# Reshaping a minibinder for ribosomal protein uL10

An arginine stands out along a mostly hydrophobic helix of our target, the bacterial large ribosomal subunit protein uL10, offering both a greasy stem and a charged tip.

Target sequence: MRKKEKAQLIDRLQQVFSTCITSILTDYRGLSTHEMNSLRRRLDELNIEYRVVKNTLARFAAERAGKNELVGLFEGPVAIASGYGDVTEPAKVLADYINTSKSSLSIKGGVLSDRVLTSGEVMILATLPPREVLLARVVGGIQSPLSALVSHLATPIRGILTVLQARVQQMEEG

Starting binder, three helices in 78 residues: SEEEQERLMRRLIEQLESLERKIRSGETSDREIAREIRETLRTMEEIQAEFASGGYTELFIRLIQAMALMNRYLRLVQ

This is the structural model for those sequences.
Amino acid sequence: MRKKEKAQLIDRLQQVFSTCITSILTDYRGLSTHEMNSLRRRLDELNIEYRVVKNTLARFAAERAGKNELVGLFEGPVAIASGYGDVTEPAKVLADYINTSKSSLSIKGGVLSDRVLTSGEVMILATLPPREVLLARVVGGIQSPLSALVSHLATPIRGILTVLQARVQQMEEG
Amino acid sequence: SEEEQERLMRRLIEQLESLERKIRSGETSDREIAREIRETLRTMEEIQAEFASGGYTELFIRLIQAMALMNRYLRLVQ
């Protein structure tokens, strides 16, 4: 691969990690060509790109994007599903494919906006209902009690993340 | 309805605060904490659509992370 082509691939991957709404990293070992093409078609119908990556280039791109948590995930054969629409669609399609096809496809992790997700977090994302953007409700909700309650959730969510992360780590080390 | 959604969010806040206190104190058994986590996950599933809007993206991500950690805890309590 020429230096110019490598640089273009790195730039594209860095842009994906920086700007896509959802990117899901998968291990595609054991998928047949037919299975891979079937999966790619299902993702293409939703405007989700599914691309096999070279791990050395992907690690470099992840570092440039400030996503160093991703670097360790680029081991073995990796393909990335990248979406710019509904945040849940890439995870849902992949999870549904794994369940219905009994394929060896597995989820290694993901990126949601500017946050890195573990495989468990991606699986939770796959269970959520599709989001609807309701502009009229958002405008009318400037004085809504629900808007105030949502802002009050930030502290307790952060609190439970802190204590539960520590407890789970303790349990896993013991 | 908006009233029902408000009640669920208030319940979620109370559940999260209760879990945090119990985990910090270390005086509550893992079996009891796991039971409360299962109840909290059900509440989160009922209201999760409210966090998917563009104005709640950061909270939406943190909710996903909390649910994944709760599932991991449940597996470890086995």

Every structure and outcome here is a model's prediction, not an experimental result.

That arginine is R167. The binder lies along the target's P145–E172 stretch and also meets a second patch around target I124 and L128. All mutations are in the binder, and each mutant is built on the current lead, initially the starting design.

## 1. Mutant I23L/Q48I

Q: In the computational model, does I23L/Q48I tighten or loosen the complex?

A: It tightens the modelled complex and becomes the current lead. In helix 1, I23 touches only target V163, whereas L23 also reaches L164 and R167. In helix 2, I48 keeps glutamine's contact with target L128 and adds P129. Both plausibly improve nonpolar packing.

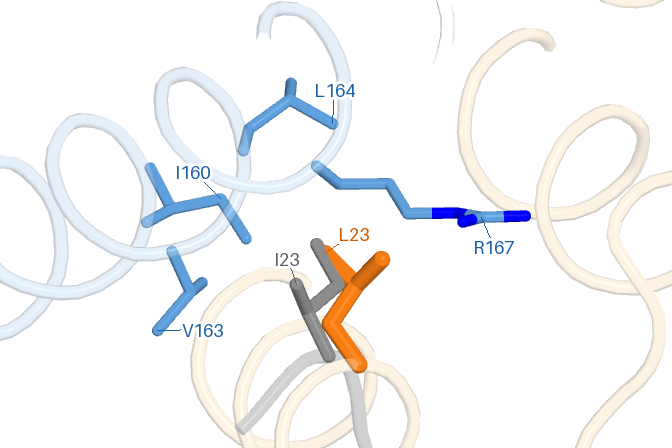
I23L beside target I160, V163, L164 and R167, with the old side chain gray, the new orange and the target's residues blue. Only one of the repeated predictions is pictured each time, with dashes for its possible hydrogen bonds; the description keeps to bonds found in a majority of the models.

## 2. Mutant E6A/L23I

Q: Would E6A/L23I be a stronger or a weaker candidate for binding?

A: Weaker, the model suggests. E6 rests against target L149, which alanine only grazes, and returning to I23 gives up target L164 and R167. Either loss could matter.

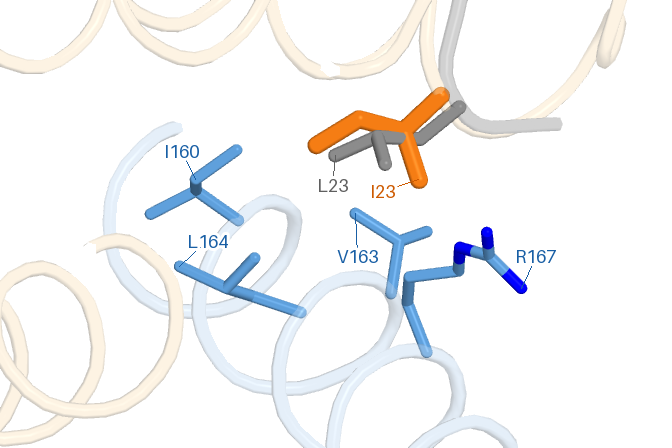
L23I beside target I160, V163, L164 and R167.

## 3. Mutant A52W/Y56V/F60M/R62I

Q: Is A52W/Y56V/F60M/R62I neutral as far as binding goes?

A: No, it is predicted to be detrimental. The binder shifts, with loop residue W52 finding target R115 and L117. I62 removes a positive charge near target R115 and reaches L134 and L135. However, V56 loses tyrosine's contacts with target I142 and V150, and M60 leaves the patch that F60 covers, including target V87, L112 and L128. The lost aromatic packing may outweigh the gains.

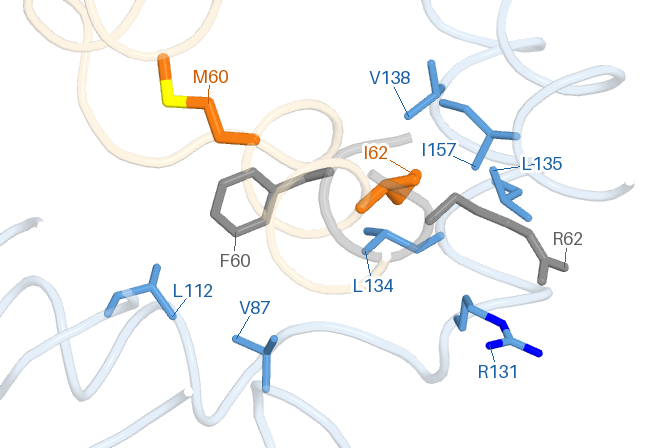
R62I and F60M among target V87, L112, R131, L134, L135 and I157.

## 4. Mutant E6A/L41I

Q: How does E6A/L41I stack up against the current lead?

A: Behind it in predicted binding. A6 again retreats from target L149, suggesting that glutamate's carbon stem is useful. Position 41 in helix 2 has no lasting target contact either way, so any effect there is probably indirect.

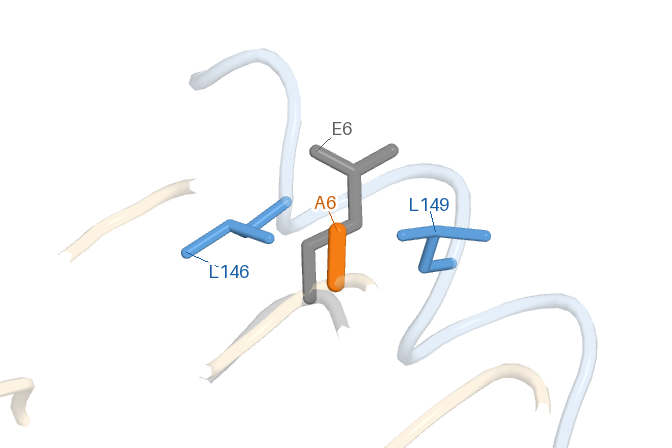
E6A beside target L146 and L149.

## 5. Mutant M9I/D30V

Q: If we swap in M9I/D30V, does the binder hold on any differently?

A: Yes, its predicted hold is far poorer, and the model cannot place it reliably. In the lead, M9 lies against target L149, V150 and L153, while D30 forms a salt bridge with target R167. Valine cannot make that bridge, and isoleucine, branched near the backbone, may fit helix 1 less well.

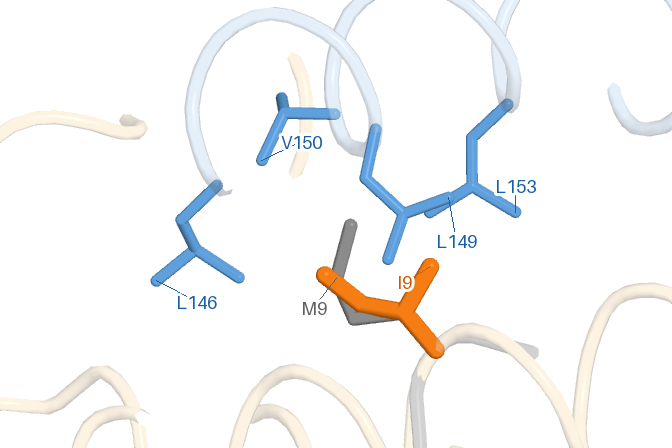
M9I overlaid on the lead's pose, with target L146, L149, V150 and L153.

## 6. Mutant L19A/L23V/Y73E/L76S

Q: Does L19A/L23V/Y73E/L76S affect binding?

A: It seems to: predicted binding weakens sharply, with no dependable arrangement. In the lead, Y73 and L76 of helix 3 both cover target V168 and M171, a greasy surface that glutamate and serine probably suit poorly. Shortening L23, and L19 near target I160, could cost further packing.

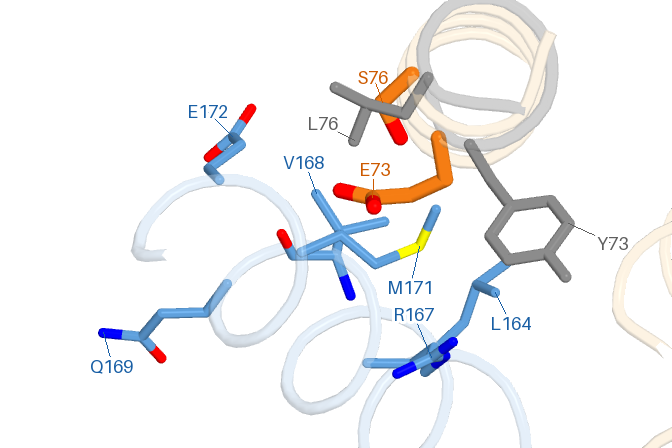
Y73E and L76S overlaid on the lead's pose, with target L164, R167, V168, M171 and E172.

## 7. Mutant L8A/M9V/F60L/I64A

Q: Does L8A/M9V/F60L/I64A tighten or loosen the modelled complex?

A: It loosens it in the model. V9 loses target V150, L60 merely brushes target L128, and A64 keeps L128 but releases target E121 and I124. Position 8 stays away from the interface. Shrinking so many side chains probably leaves gaps.

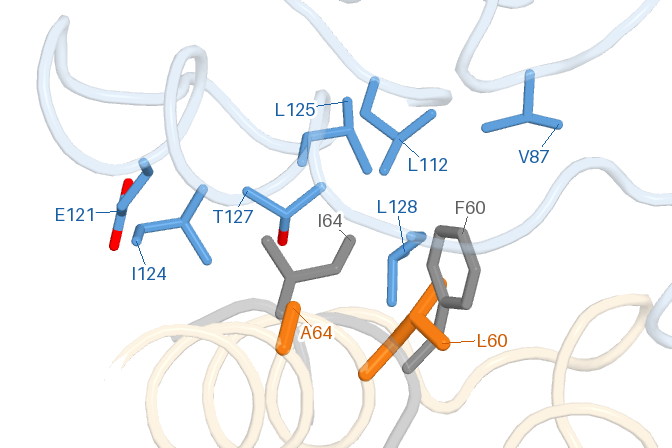
I64A and F60L among target V87, L112, E121, I124, L125 and L128.

## 8. Mutant D30Q/T57V/L69Y/R72I

Q: Would D30Q/T57V/L69Y/R72I make a stronger or a weaker candidate?

A: Much weaker, by prediction, and its placement is uncertain. Replacing D30 and R72 removes the charges that pair with target R167 and E172. Tyrosine may also crowd the space binder L69 fills among target L161, L164, Q165 and V168. T57 only skims target L134 in the lead.

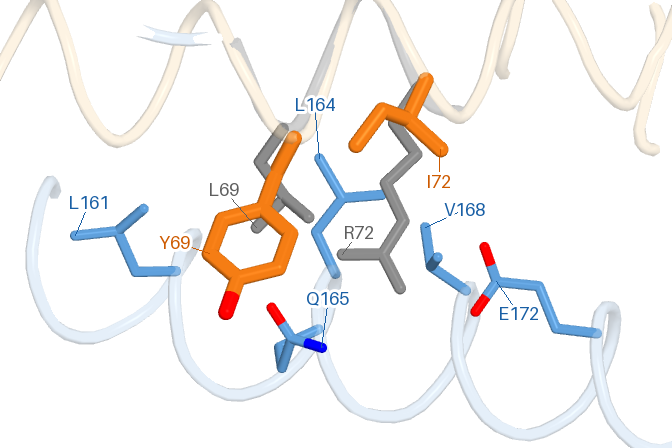
L69Y and R72I overlaid on the lead's pose, with target L161, L164, Q165, V168 and E172.

## 9. Mutant R24F/M67V

Q: Is R24F/M67V a neutral change?

A: No, it is computed to be very detrimental, leaving no trustworthy complex to inspect. In the lead, R24 meets target V163 and M67 meets target I124. A rigid ring and a short valine may be poor substitutes for long, flexible chains, but these modest contacts do not explain so large a drop.

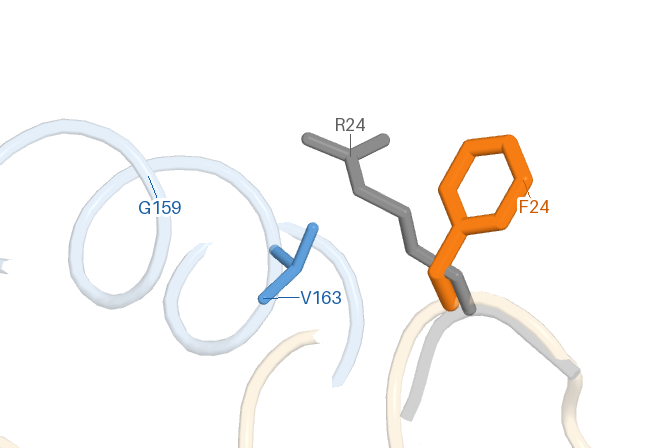
R24F overlaid on the lead's pose, with target G159 and V163.

## 10. Mutant E6M/I48L/T57P/F60K

Q: How does E6M/I48L/T57P/F60K compare with the current lead?

A: It trails in predicted binding. M6 extends from target L149 to P145 and L146, and P57 settles against target L134. But the binder shifts, L48 and K60 both leave target L128, and binder E58 loses its salt bridge to target R115. Lysine's charge likely suits F60's largely nonpolar patch badly.

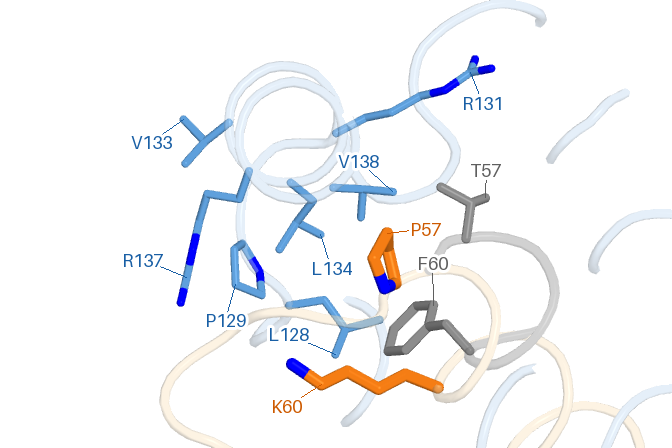
F60K and T57P among target L128, P129, R131 and L134.

## 11. Mutant M9Y/L63Y

Q: With M9Y/L63Y swapped in, does the binder hold on any differently?

A: Not really; the predicted hold is about the same, and the lead stays. Y9 keeps methionine's partners and adds target L146, while Y63 leans on target I157, which L63 hardly reaches. Binder I13 and L16 lose target P156 and I157 respectively, so the larger rings may simply redistribute packing.

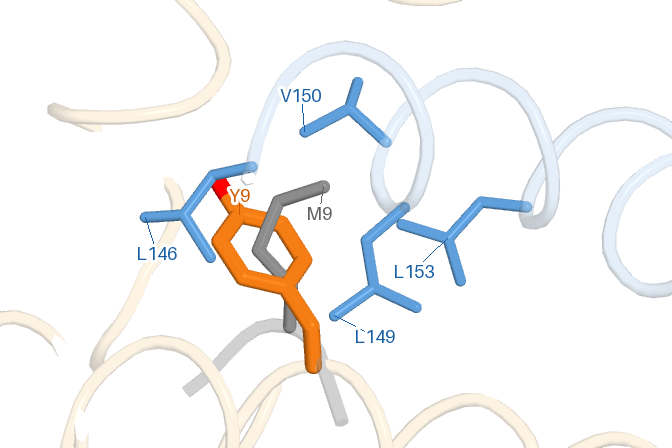
M9Y beside target L146, L149, V150 and L153.

## 12. Mutant Q5Y/G55L/I61Y/I64F

Q: Does Q5Y/G55L/I61Y/I64F change how the binder binds?

A: Apparently so: computed binding falls steeply, without a convincing docked position. In the lead, Q5 touches target L146, I61 meets target L112 and R115, and I64 sits against target E121, I124 and L128. Aromatic rings may overfill these spaces, and losing G55 may strain the binder's loop.

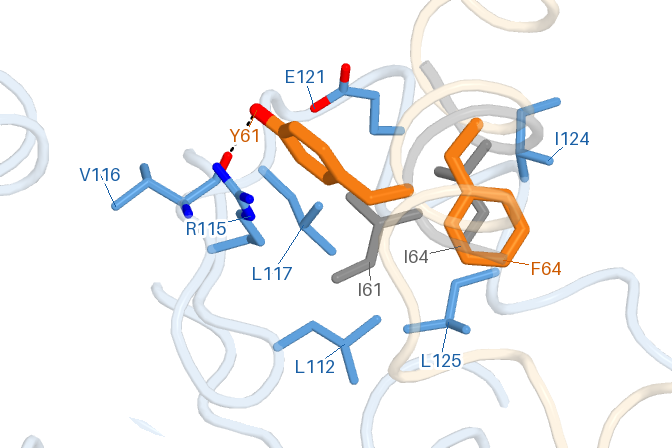
I64F and I61Y overlaid on the lead's pose, with target L112, R115, E121 and I124.

## 13. Mutant E6D/L12P/A66E/M67I

Q: In the model, does E6D/L12P/A66E/M67I tighten or loosen the complex?

A: It greatly loosens the modelled complex, whose geometry becomes unreliable. Proline probably disrupts helix 1 where L12 meets target L153, and E66 would put a charge beside target L161. D6 and I67 could also fall short of target L149 and I124 respectively. No single cause can be separated.

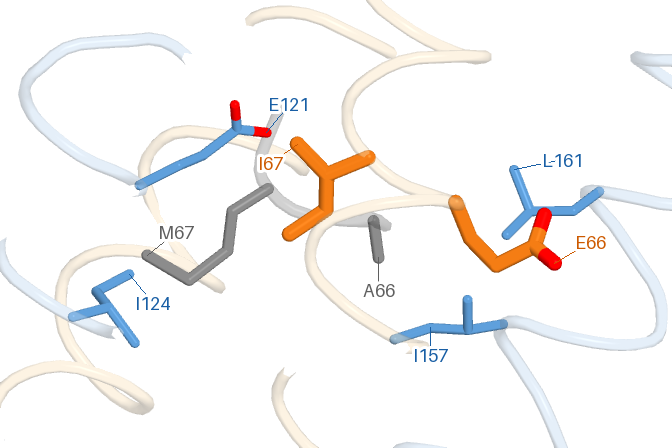
A66E and M67I overlaid on the lead's pose, with target E121, I124, I157 and L161.

## 14. Mutant A49V/F60L

Q: Is A49V/F60L a stronger or a weaker candidate?

A: Weaker, the prediction suggests. V49 reaches target P129 and L134, where alanine only grazes P129. L60, however, retains just faint contact with target V87 and L112, and binder I64 loses target L128. In this combination, the ring's lost packing appears uncompensated.

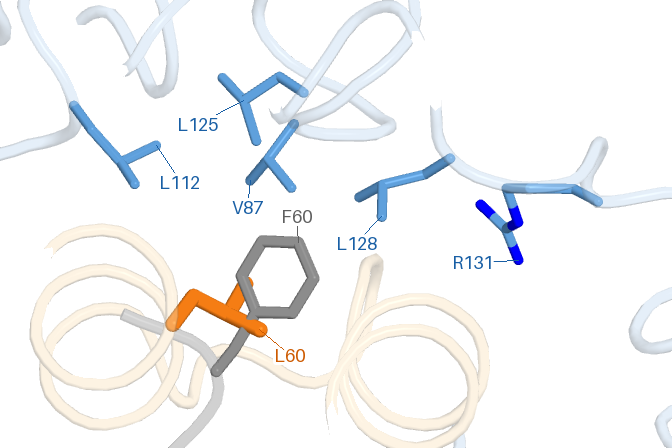
F60L among target V87, L112, L125, L128 and R131.

## 15. Mutant M9L/I47V/F60L/A66V

Q: Is M9L/I47V/F60L/A66V neutral for binding?

A: No, it is predicted to be beneficial, and it becomes the current lead. L9 preserves methionine's contacts with target L149, V150 and L153. V66 engages target L161, which alanine scarcely reaches, and position 47 stays off the interface. L60 keeps only target L128, which binder T57 now also touches. Since F60L also appears in two poorer mutants, its effect may depend on its companions, or they may offset it.

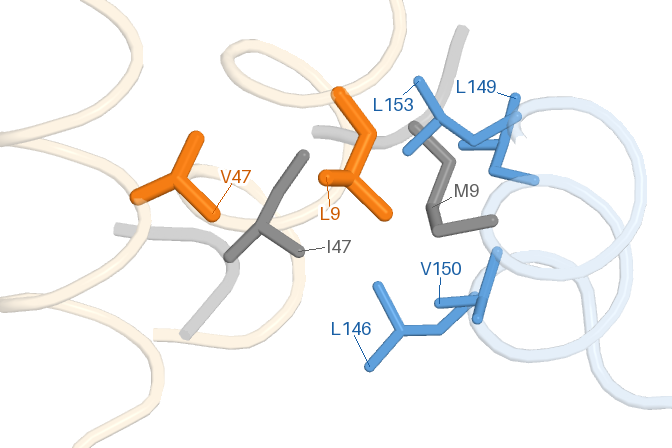
M9L and I47V with target L146, L149, V150 and L153.

## What this target wants

The best design overall carries M9L/I23L/I47V/Q48I/F60L/A66V and is predicted to bind far better than the start.

Final sequence: SEEEQERLLRRLIEQLESLERKLRSGETSDREIAREIRETLRTMEEVIAEFASGGYTELLIRLIQVMALMNRYLRLVQ

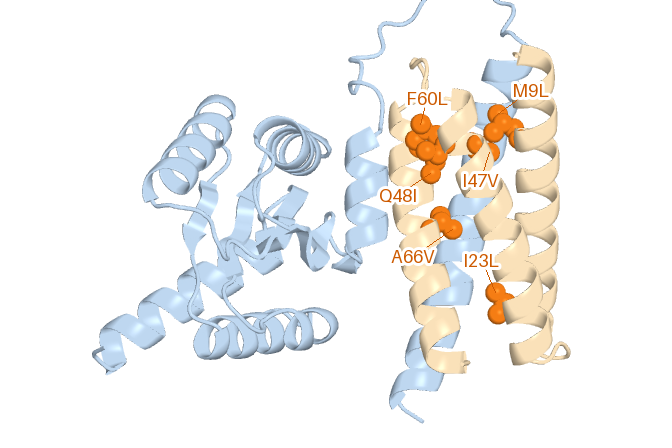
The final complex, with the target pale blue, the binder pale orange and side chains that differ from the start as orange spheres.

The predictions favor continuous nonpolar cover along the target's helical stretch. Binder L9, L12 and I13 gather around target L153, and binder L23 spans target V163, L164 and R167. Binder V66, L69, Y73 and L76 cover the face from target L161 to M171. Position 9 appears to accept leucine, methionine or tyrosine.

At the second patch, the model favors medium-sized hydrophobic residues, with binder I48, L60 and I64 around target I124 and L128; phenylalanine also serves at 60. Charges belong at the edges, where binder D30 pairs with target R167, E58 with target R131, R72 with target E172, and both R72 and R75 with target E69.

Because mutations come in groups, the cautions are inferences. The predictions disfavor removing the charges at binder positions 30 and 72, adding charge at 60, 66 or 73, and shortening 6 or 67. They also argue against valine or isoleucine at 9, proline within helix 1, and bulky rings at 61, 64 or 69.